User: The target is zinc-binding protein A33-like isoform X1 from Episquamata, and the binder is a 90-residue minibinder. None of these binders has been made or tested: the structures and the binding effects alike are computed predictions.

Target sequence: MNLKKNVSKIPSALISWIKDQLKKENNQLQAENEFLDVHFYRVDLTLDLKTAHPRLEVSEDGKSVRDTGNIHHVLMSKERFESHTFVLAKQGFSKGNYYWEVEVSHKNVWDLGVASETAPRIGKITLSPQNGYWVIGCDYRKDYWARTDPWTRLNMPSKPTRIGIFLNVKSHEISFYDAKRKHKLYTFLHVASGKFYPFFSTGSVKGEEFDNGELIISPWF

Starting binder: SSRDPDEPTEEELQEDIEWVEEFLKGPRKQAARLKRLLKELKRQGPSMAKYYDRAFELRNKYLRLIKTAERFLESLKRQKREVRRRRLAQ

Co-folded model of the target and the binder:
Amino acid sequence: MNLKKNVSKIPSALISWIKDQLKKENNQLQAENEFLDVHFYRVDLTLDLKTAHPRLEVSEDGKSVRDTGNIHHVLMSKERFESHTFVLAKQGFSKGNYYWEVEVSHKNVWDLGVASETAPRIGKITLSPQNGYWVIGCDYRKDYWARTDPWTRLNMPSKPTRIGIFLNVKSHEISFYDAKRKHKLYTFLHVASGKFYPFFSTGSVKGEEFDNGELIISPWF
Amino acid sequence: SSRDPDEPTEEELQEDIEWVEEFLKGPRKQAARLKRLLKELKRQGPSMAKYYDRAFELRNKYLRLIKTAERFLESLKRQKREVRRRRLAQ
């Protein structure tokens, strides 16, 4: 913002516009402050192959997952999702604060959040807090939703590239961030007590638009 | 010497000056907080380098906002003096 100091008086309309720009920038920096604070709680996650639906491929380092479109031979596991292309991280949290990021730029359909330890894994699962799931996602029409009952539409000015997830077990809150823009997308309040696992869904593919892109746990460096 | 209907009055400029002075309190507080945070992160060593870099960048953004607002404030004060001078010369 450049002001002409030598030759011009500032009209009332320009003064108002400058004040609005100062407020807008300060609001953006306040959001960046909050985002900085959650990074203190950054954790390193590894996907748990034993929970992965048989259609999913988890990378060797446990940092990425994709929907292959085909069922694989997998080891038997009581912990495995059988009806939905879901997978959990190995790390479970029963107290404290935890933050992780997931790269979603290569996906058209996804859901991310946390699942309660006691949440159902077999049969048809509706992602909702009542069923032990606190999740936001993107459907194939590029609409973004918090999976409340009914679903809550999220305002996404552009396609996100990384989603941040902040779990505060003591406060019973789960917050979601656009990590590149450094602003909050949604917060679930009144989250149940218990043990929670980071949750990943590659989503359902409808029609001919199969989506085999990866969800990637962002490295912490 | 006719009045410019687009120019703020001396009283309106004073209100704008007070607004900017109040506005600056927040960013100045945050820049000071981040300065203290940076000292603590440096004390904790290289494991905190990424947090340090992010806090450093954010503090610089606050410092630039403060500088912009301070320049605007000085422009408003200069303009108020000019409006007052013109009024008194009538």
């Amino acid at each position: 913002m450049n002001l002409k100091k030598n030759v011009s008086k500032i009209p009332s309309a320009l003064i108002s516009w400058i004040k609005d720009q100062l407020k807008k920038e300060n609001n953006q920096l306040q959001a960046e402050n909050e985002f900085l604070d959650v990074h203190f709680y950054r954790v390193d996650l590894t996907l748990d192959l034993k929970t992965a639906h048989p259609r999913l491929e988890v990378s060797e380092d446990g940092k990425s997952v994709r929907d292959t479109g085909n069922i694989h031979h997998v080891l038997m596991s009581k912990e495995r999702f059988e009806s939905h292309t879901f997978v959990l991280a190995k790390q479970g949290f029963s107290k404290g604060n935890y933050y992780w990021e997931v790269e979603v730029s290569h996906k058209n359909v996804w859901d991310l959040g946390v699942a309660s330890e006691t949440a159902p894994r077999i049969g048809k699962i509706t992602l909702s807090p009542q069923n032990g799931y606190w999740v936001i996602g993107c459907d194939y029409r590029k609409d973004y939703w918090a999976r409340t009952d009914p679903w809550t539409r999220l305002n996404m000015p552009s396609k996100p590239t990384r989603i941040g997830i902040f779990l505060n077990v003591k406060s019973h809150e789960i917050s979601f961030y656009d990590a590149k823009r450094k602003h909050k997308l949604y917060t679930f309040l009144h989250v149940a007590s218990g043990k929670f696992y980071p949750f990943f869904s590659t989503g359902s593919v409808k029609g001919e638009e199969f989506d085999n892109g990866e969800l990637i746990i962002s490295p912490w460096f | 010497s006719s009045r410019d209907p687009d120019e703020p009055t001396e009283e309106e400029l004073q209100e704008d000056i007070e607004w900017v002075e109040e506005f600056l309190k927040g960013p100045r507080k945050q820049a000071a907080r981040l300065k203290r945070l940076l000292k603590e992160l440096k004390r904790q060593g290289p494991s905190m380098a990424k947090y340090y870099d992010r806090a450093f960048e954010l503090r610089n953004k606050y410092l630039r906002l403060i500088k912009t607002a301070e320049r605007f404030l000085e422009s408003l004060k200069r303009q108020k003096r000019e409006v007052r001078r013109r009024r008194l010369a009538q």

The first variant is K50R/R54Q, with both mutations near the start of the binder's helix 2. What happens?

Expert: The modelled interaction gets stronger, so both mutations are carried forward. In the starting design, Lys50 packs on the target's Phe221 and hydrogen-bonds to its backbone, while Arg54 only grazes Leu36 and His39. Arg50 instead forms a salt bridge with Glu101, hydrogen-bonds to the backbone of Pro219 and packs on Trp220, although it also sits near the like-charged Arg162. Gln54 packs on His39 and hydrogen-bonds to it. The new pairing with Glu101 probably helps, but the two mutations arrive together and can't be credited separately.

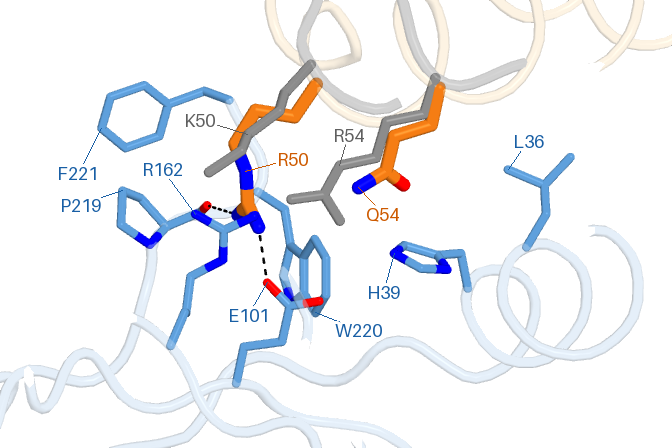
K50R/R54Q, with the old binder laid onto the new pose: old side chains gray, new ones orange, and target residues including Glu101, Arg162 and Trp220 blue. Only one of the repeated predictions is pictured each time, with dashes for its possible hydrogen bonds; some don't hold up in repeat predictions, and the text doesn't count them.

User: Next is S47F, in the loop between the two helices. Does a large aromatic ring find anything to hold there?

Expert: It scores level with the parent, so Ser47 stays. Both the small polar serine and the phenylalanine make only slight contact with the target's Trp220 and Phe221. Aromatic neighbours might seem to invite a ring, but in the model this one never settles against them, which probably explains the flat result.

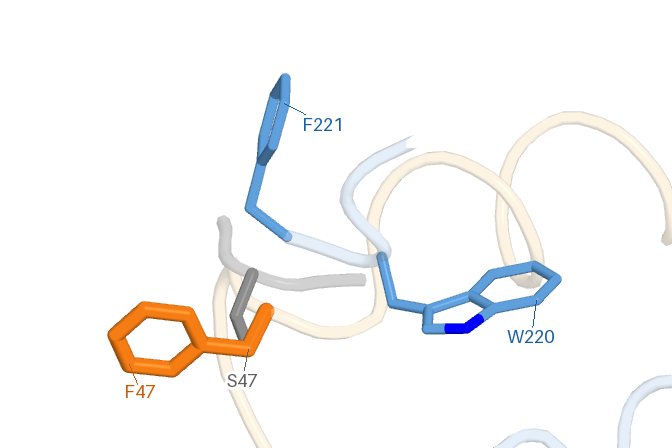
Close-up of S47F beside the target's Trp220 and Phe221.

User: What about L34M, late in helix 1, which trades one greasy side chain for a longer, more flexible one?

Expert: There is no real change, and the parent keeps Leu34. The leucine lightly touches the target's Asn33 and Leu36, whereas Met34 packs properly on Leu36. That extra contact doesn't show up as stronger predicted binding. One more hydrophobic touch at the edge of an interface may simply be worth little.

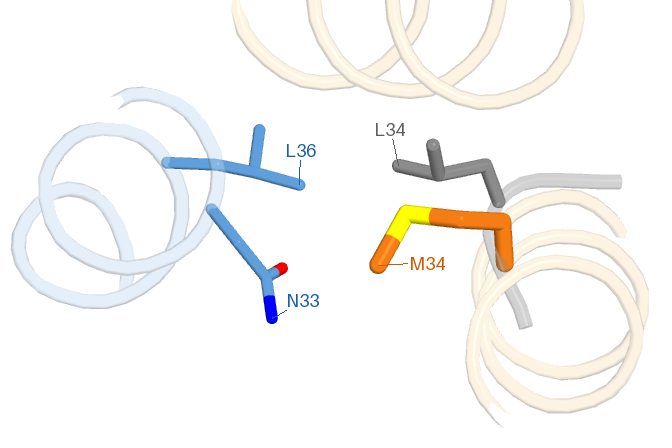
Close-up of L34M with the target's Asn33 and Leu36.

User: L65I sits in the middle of helix 2 and only moves a methyl group. Can that matter?

Expert: Yes: the variant scores above the parent, and Ile65 is carried forward. Leu65 packs on the target's Leu22, Glu25, Asn26 and Leu29; Ile65 keeps the first three and gives up Leu29. As this is a single mutation, the gain belongs to it. The contact list alone doesn't explain it, but isoleucine's different shape may fit this patch better.

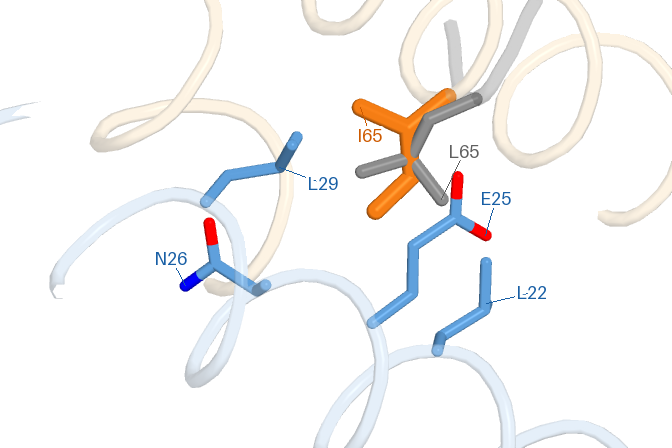
Close-up of L65I against the target's Leu22, Glu25, Asn26 and Leu29.

User: Now a triple variant, D4G/R33Q/S75Q: one mutation in the N-terminal loop, one late in helix 1 and one in the second half of helix 2.

Expert: Overall it matches the parent, and none of the three is kept. Asp4 has no steady target contact in this parent, and neither does Gly4. Arg33 hydrogen-bonds to the target's Asn33 and forms a salt bridge with Asp37; Gln33 loses both. Gln75, by contrast, packs on Ile10 and hydrogen-bonds to the backbone of Ser8, where Ser75 barely reached Ile10. These gains and losses may offset each other, though the combination can't prove it.

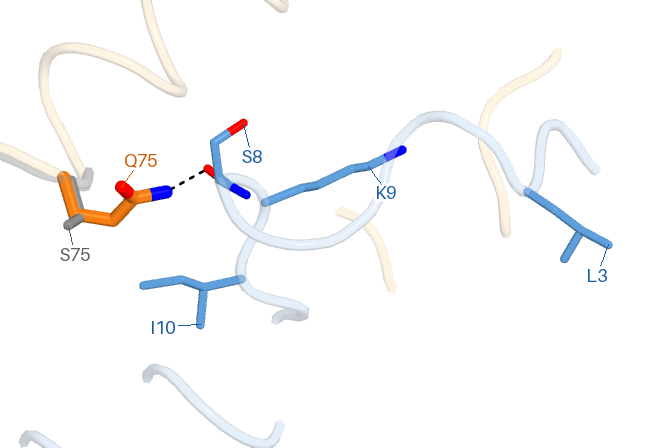
Close-up of S75Q, with the target's Leu3, Ser8, Lys9 and Ile10.

User: A49G removes a single methyl group at the start of helix 2. How does it do?

Expert: The modelled interaction gets stronger, and Gly49 joins the parent. Residue 49 itself does little, moving from a light touch on the target's Phe221 to one on Trp220. Its neighbours change more: Ser47 now packs on Phe221, Arg50 gains a backbone-to-backbone hydrogen bond with Trp220, and Gln54 swaps its contacts with His39 for a hydrogen bond to Lys182. A likely reason is that the smaller residue lets this end of the helix settle differently against the target.

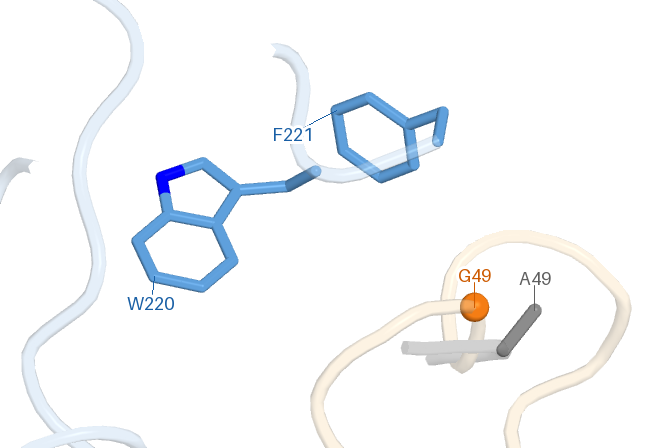
Close-up of A49G near the target's Trp220 and Phe221.

User: A55Q is also in the first half of helix 2, where a small residue faces the target. What does a longer, polar side chain do?

Expert: It scores far below the parent, so Ala55 stays. Both residues pack on the target's Leu36, so that contact isn't what is lost. Around it, though, Arg33 loses its salt bridge with Asp37, Tyr51 no longer packs on Phe40, and Gln54 gives up its hydrogen bond to Lys182. The extra bulk probably disturbs a close fit, and a polar group gains little beside a leucine.

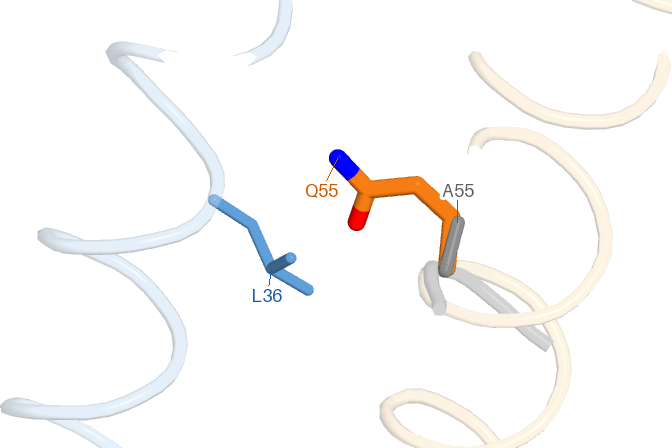
Close-up of A55Q against the target's Leu36.

User: E82K reverses a charge towards the far end of helix 2. Does the target notice?

Expert: Hardly: the variant holds level with the parent, and Glu82 remains. Either side chain only brushes the target's Ser8. With no charged partner in contact, reversing the sign has little to act on, which fits the result.

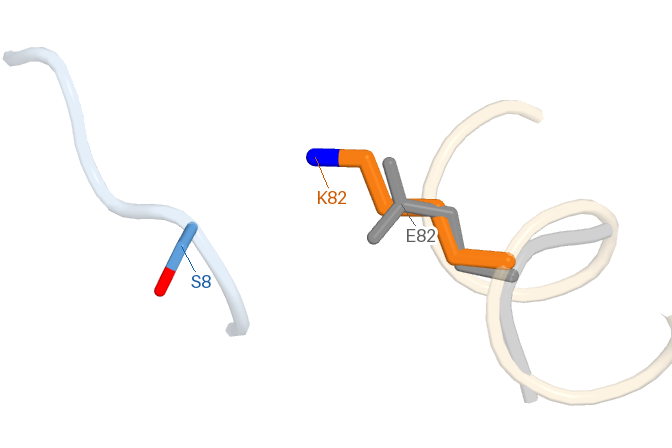
Close-up of E82K near the target's Ser8.

User: Another triple: W19F in helix 1, M48Q in the loop between the helices, and Q54R in helix 2, which restores the starting design's arginine.

Expert: This one scores above the parent, and all three mutations are carried forward. Phe19 still packs on the target's Lys19 and Lys23 but loses Trp19's contact with Leu22. Residue 48 has no steady contact before or after. The clearest change is Arg54: in place of Gln54's hydrogen bond to Lys182, it packs on Phe35, hydrogen-bonds to His39 and forms a salt bridge with Glu101, despite lying close to Arg162. Attraction to Glu101 is a plausible source of the gain, but the three mutations aren't separated.

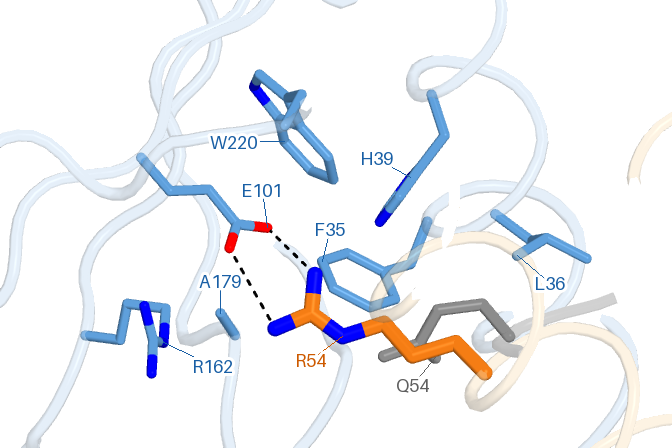
Close-up of Q54R among target residues including Phe35, His39, Glu101 and Arg162.

User: E7P/L58F/A69I changes the N-terminal loop and two helix 2 positions that face the target. What is the outcome?

Expert: The modelled interaction gets much weaker, and the parent is unchanged. Pro7 loses Glu7's packing on the target's Lys9 and only brushes Ser12. Phe58 keeps Leu58's contacts with Glu32, Asn33 and Leu36, and Ile69 still packs on Leu22 as Ala69 did. Elsewhere, Asp4 loses its salt bridge with Lys9, and Ile65 its contact with Leu22. Added bulk at 58 and 69 may push neighbours out of place, but no single mutation can be blamed.

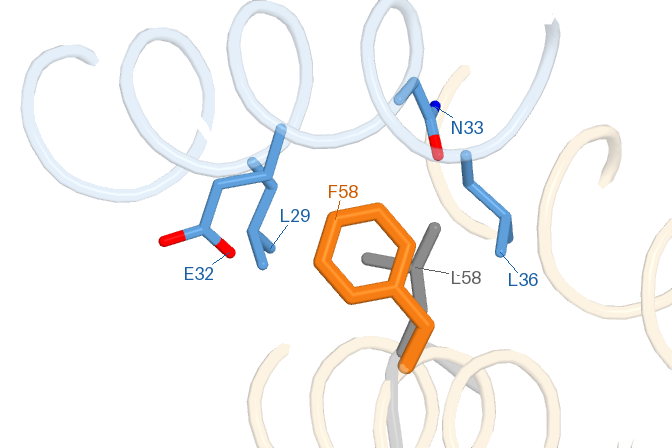
Close-up of L58F with the target's Leu29, Glu32, Asn33 and Leu36.

User: D16E/F23I/F72D alters three contact residues: two in helix 1 and one in helix 2.

Expert: It falls far below the parent and isn't kept. In the parent, Asp16 packs on the target's Ile15 and pairs with Lys19, Phe23 packs on Leu22 and Asn26, and Phe72 packs on Ile15, Ile18, Lys19 and Leu22. The variant has no reliably placed binding pose, so its new contacts can't be read. Placing a charged aspartate among Ile15, Ile18 and Leu22 is the likeliest problem, though the other two mutations may contribute.

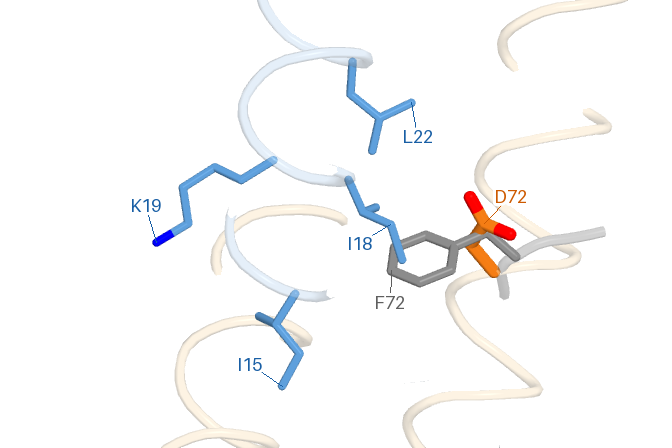
Close-up of F72D with the target's Ile15, Ile18, Lys19 and Leu22.

User: R54A/I65L/E82D shortens two side chains and returns residue 65 to leucine. How does it compare?

Expert: It scores below the parent, which keeps Arg54, Ile65 and Glu82. Ala54 loses the contacts with the target's Phe35, His39 and Glu101, leaving a light touch on Leu36. Leu65 regains Leu29 but loses Leu22, while residue 82 still barely meets Ser8. Losing the charged arginine probably hurts, and the return to leucine may add to it, since L65I helped when tested alone.

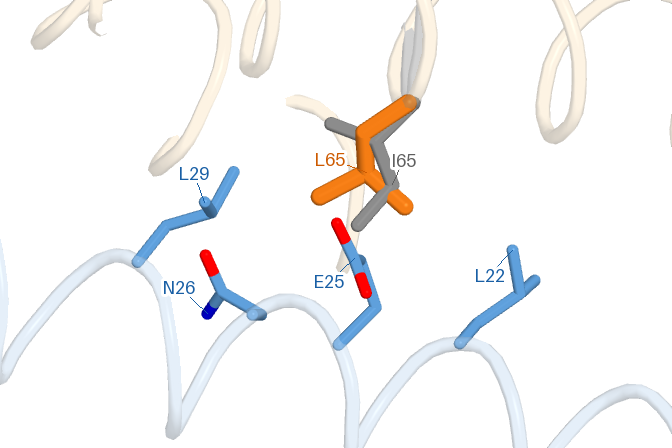
Close-up of I65L with the target's Leu22, Glu25, Asn26 and Leu29.

User: L37Y/R54S/A69Q puts a tyrosine at the end of helix 1, a short polar residue at 54 and a longer one at 69.

Expert: The result is far weaker modelled binding, and nothing is carried forward. Tyr37 merely trades a light touch on the target's Leu36 for one on Phe40. Ser54 loses everything Arg54 held at Phe35, His39 and Glu101. Gln69 still packs on Leu22, but Ile65 nearby loses both Leu22 and Asn26. The missing charge at 54 and the polar bulk at 69 are both plausible causes, and this variant can't separate them.

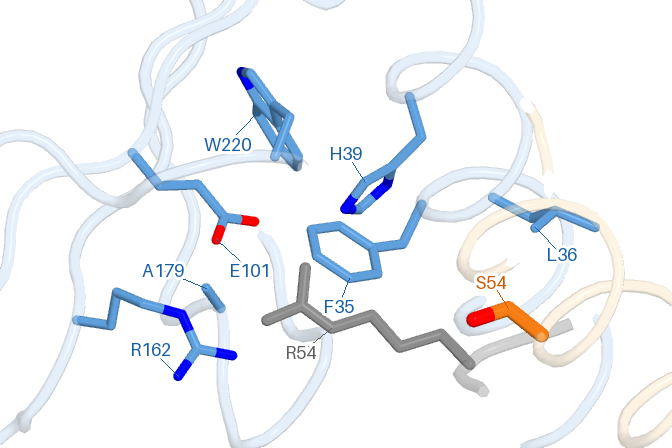
Close-up of R54S among target residues including Phe35, His39, Glu101 and Arg162.

User: R54Q/A69H tries glutamine at 54 once more, now alongside histidine at 69.

Expert: Again the variant scores below the parent, so Arg54 and Ala69 stay. Gln54 hydrogen-bonds to the target's Lys182 but lacks the arginine's contacts with Phe35, His39 and Glu101. His69 still packs on Leu22, while Ile65 loses Asn26 and Phe72 loses Lys19. Glutamine is neutral, so it can't replace the salt bridge with Glu101; that may be part of the loss, with histidine's size another possibility.

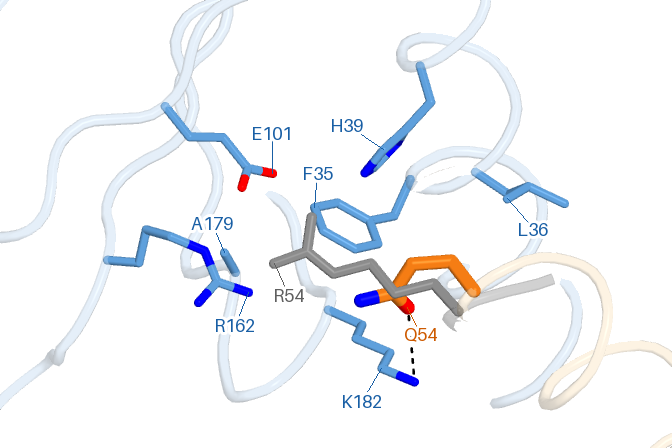
Close-up of R54Q with target residues including His39, Glu101 and Lys182.

User: R85A removes a positive charge near the end of helix 2. Is that charge doing anything?

Expert: Apparently not: the variant is on par with the parent, and Arg85 is retained. Neither residue has a steady contact with the target, so little change is expected from trimming the side chain.

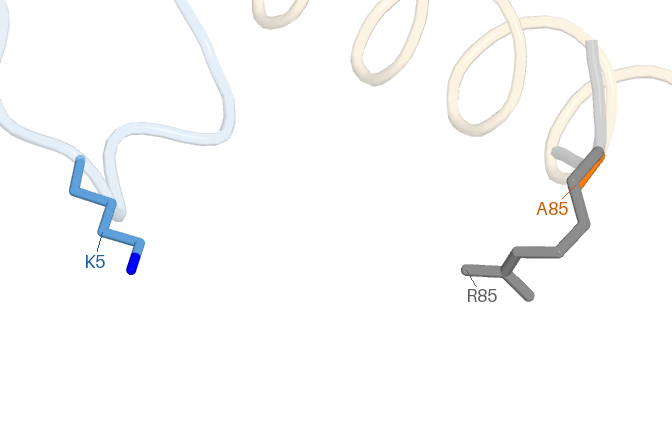
Close-up of R85A, with the target's Lys5 nearby.

User: Y62R swaps an aromatic ring for a positive charge in the middle of helix 2, close to the target's Glu32. Is that a good trade?

Expert: No, the modelled interaction gets much weaker, and Tyr62 stays. The tyrosine packs on the target's Leu29 and Asn33 and hydrogen-bonds to Asn33. Arg62 does gain a salt bridge with Glu32 and a hydrogen bond to the backbone of Leu29, but it loses Asn33. Farther away, Arg50 also loses its salt bridge with Glu101. The new charge pair evidently doesn't make up for the lost aromatic side chain, at least in the predictions.

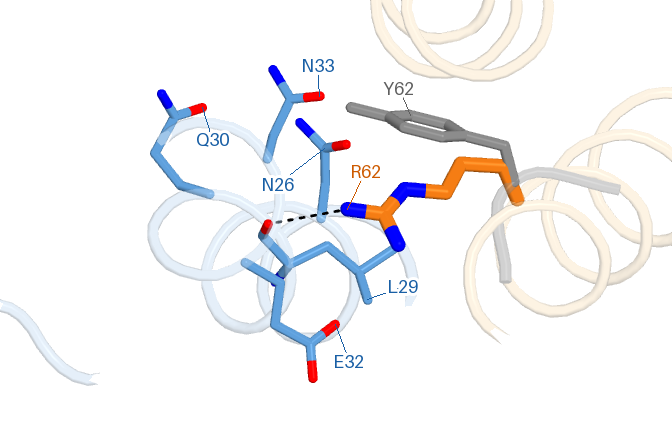
Close-up of Y62R with target residues including Leu29, Glu32 and Asn33.

User: And P8S/E82Y, with one mutation in the N-terminal loop and one near the end of helix 2?

Expert: It performs about the same as the parent, and neither mutation is adopted. Pro8 lightly touches the target's Ile10, Pro11, Ser12 and Ile15; Ser8 touches only Ser12 and Ile15. Tyr82 has no steady contact, where Glu82 had a faint one. Such weak contacts probably carry little of the binding.

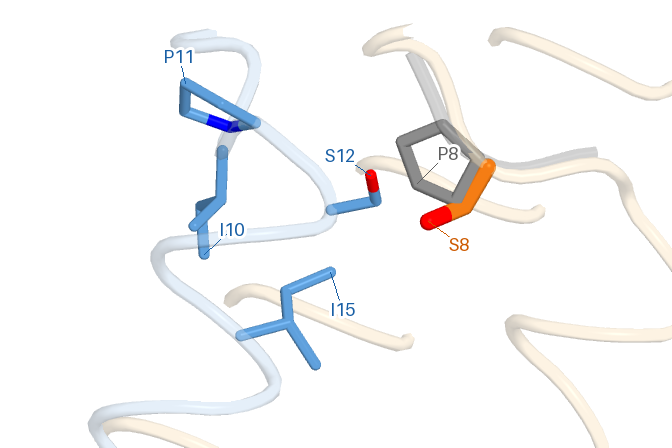
Close-up of P8S with the target's Ile10, Pro11, Ser12 and Ile15.

User: Which sequence ends up on top, and how far is it from the start?

Expert: The best design is the parent from the W19F/M48Q/Q54R step. It differs from the start by W19F, M48Q, A49G, K50R and L65I, with Arg54 back to its original identity, and its modelled interaction is far stronger than the starting design's.

Final binder: SSRDPDEPTEEELQEDIEFVEEFLKGPRKQAARLKRLLKELKRQGPSQGRYYDRAFELRNKYLRIIKTAERFLESLKRQKREVRRRRLAQ

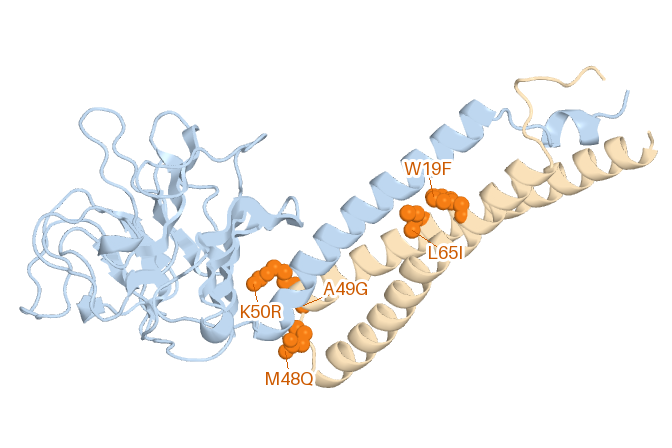
The whole final complex, with the target pale blue, the binder pale orange and the side chains that differ from the start shown as orange spheres.

User: So what does this target want from a binder?

Expert: The predictions favor a helix 2 that meets the target with a different kind of side chain at each stretch. At its start, they favor glycine at 49 and arginines at 50 and 54, where the target offers Glu101. The case for the arginines is less certain, because their mutations always came with others, but every replacement of Arg54 in the later designs accompanied a loss. Position 55 wants to stay small beside Leu36: glutamine there is costly on its own.

In the middle of the helix, Tyr62 should remain aromatic, since arginine fails there even with a new salt bridge to Glu32. Isoleucine beats leucine at 65. Alanine at 69 looks safest, as isoleucine, glutamine and histidine all appeared in weaker variants, though never alone. Farther along, Phe72 sits among Ile15, Ile18 and Leu22, so a hydrophobic side chain makes sense and an acidic one is a poor bet.

Helix 1 adds support through Asp16, which pairs with Lys19, and through Phe19 and Phe23, though no variant isolates their worth. Positions 34, 47, 82 and 85 tolerate the changes tried, so they offer little to gain but some freedom for other design needs. Above all, avoid adding bulk where the fit is close, and don't assume that a new contact will repay the loss of a well-placed one.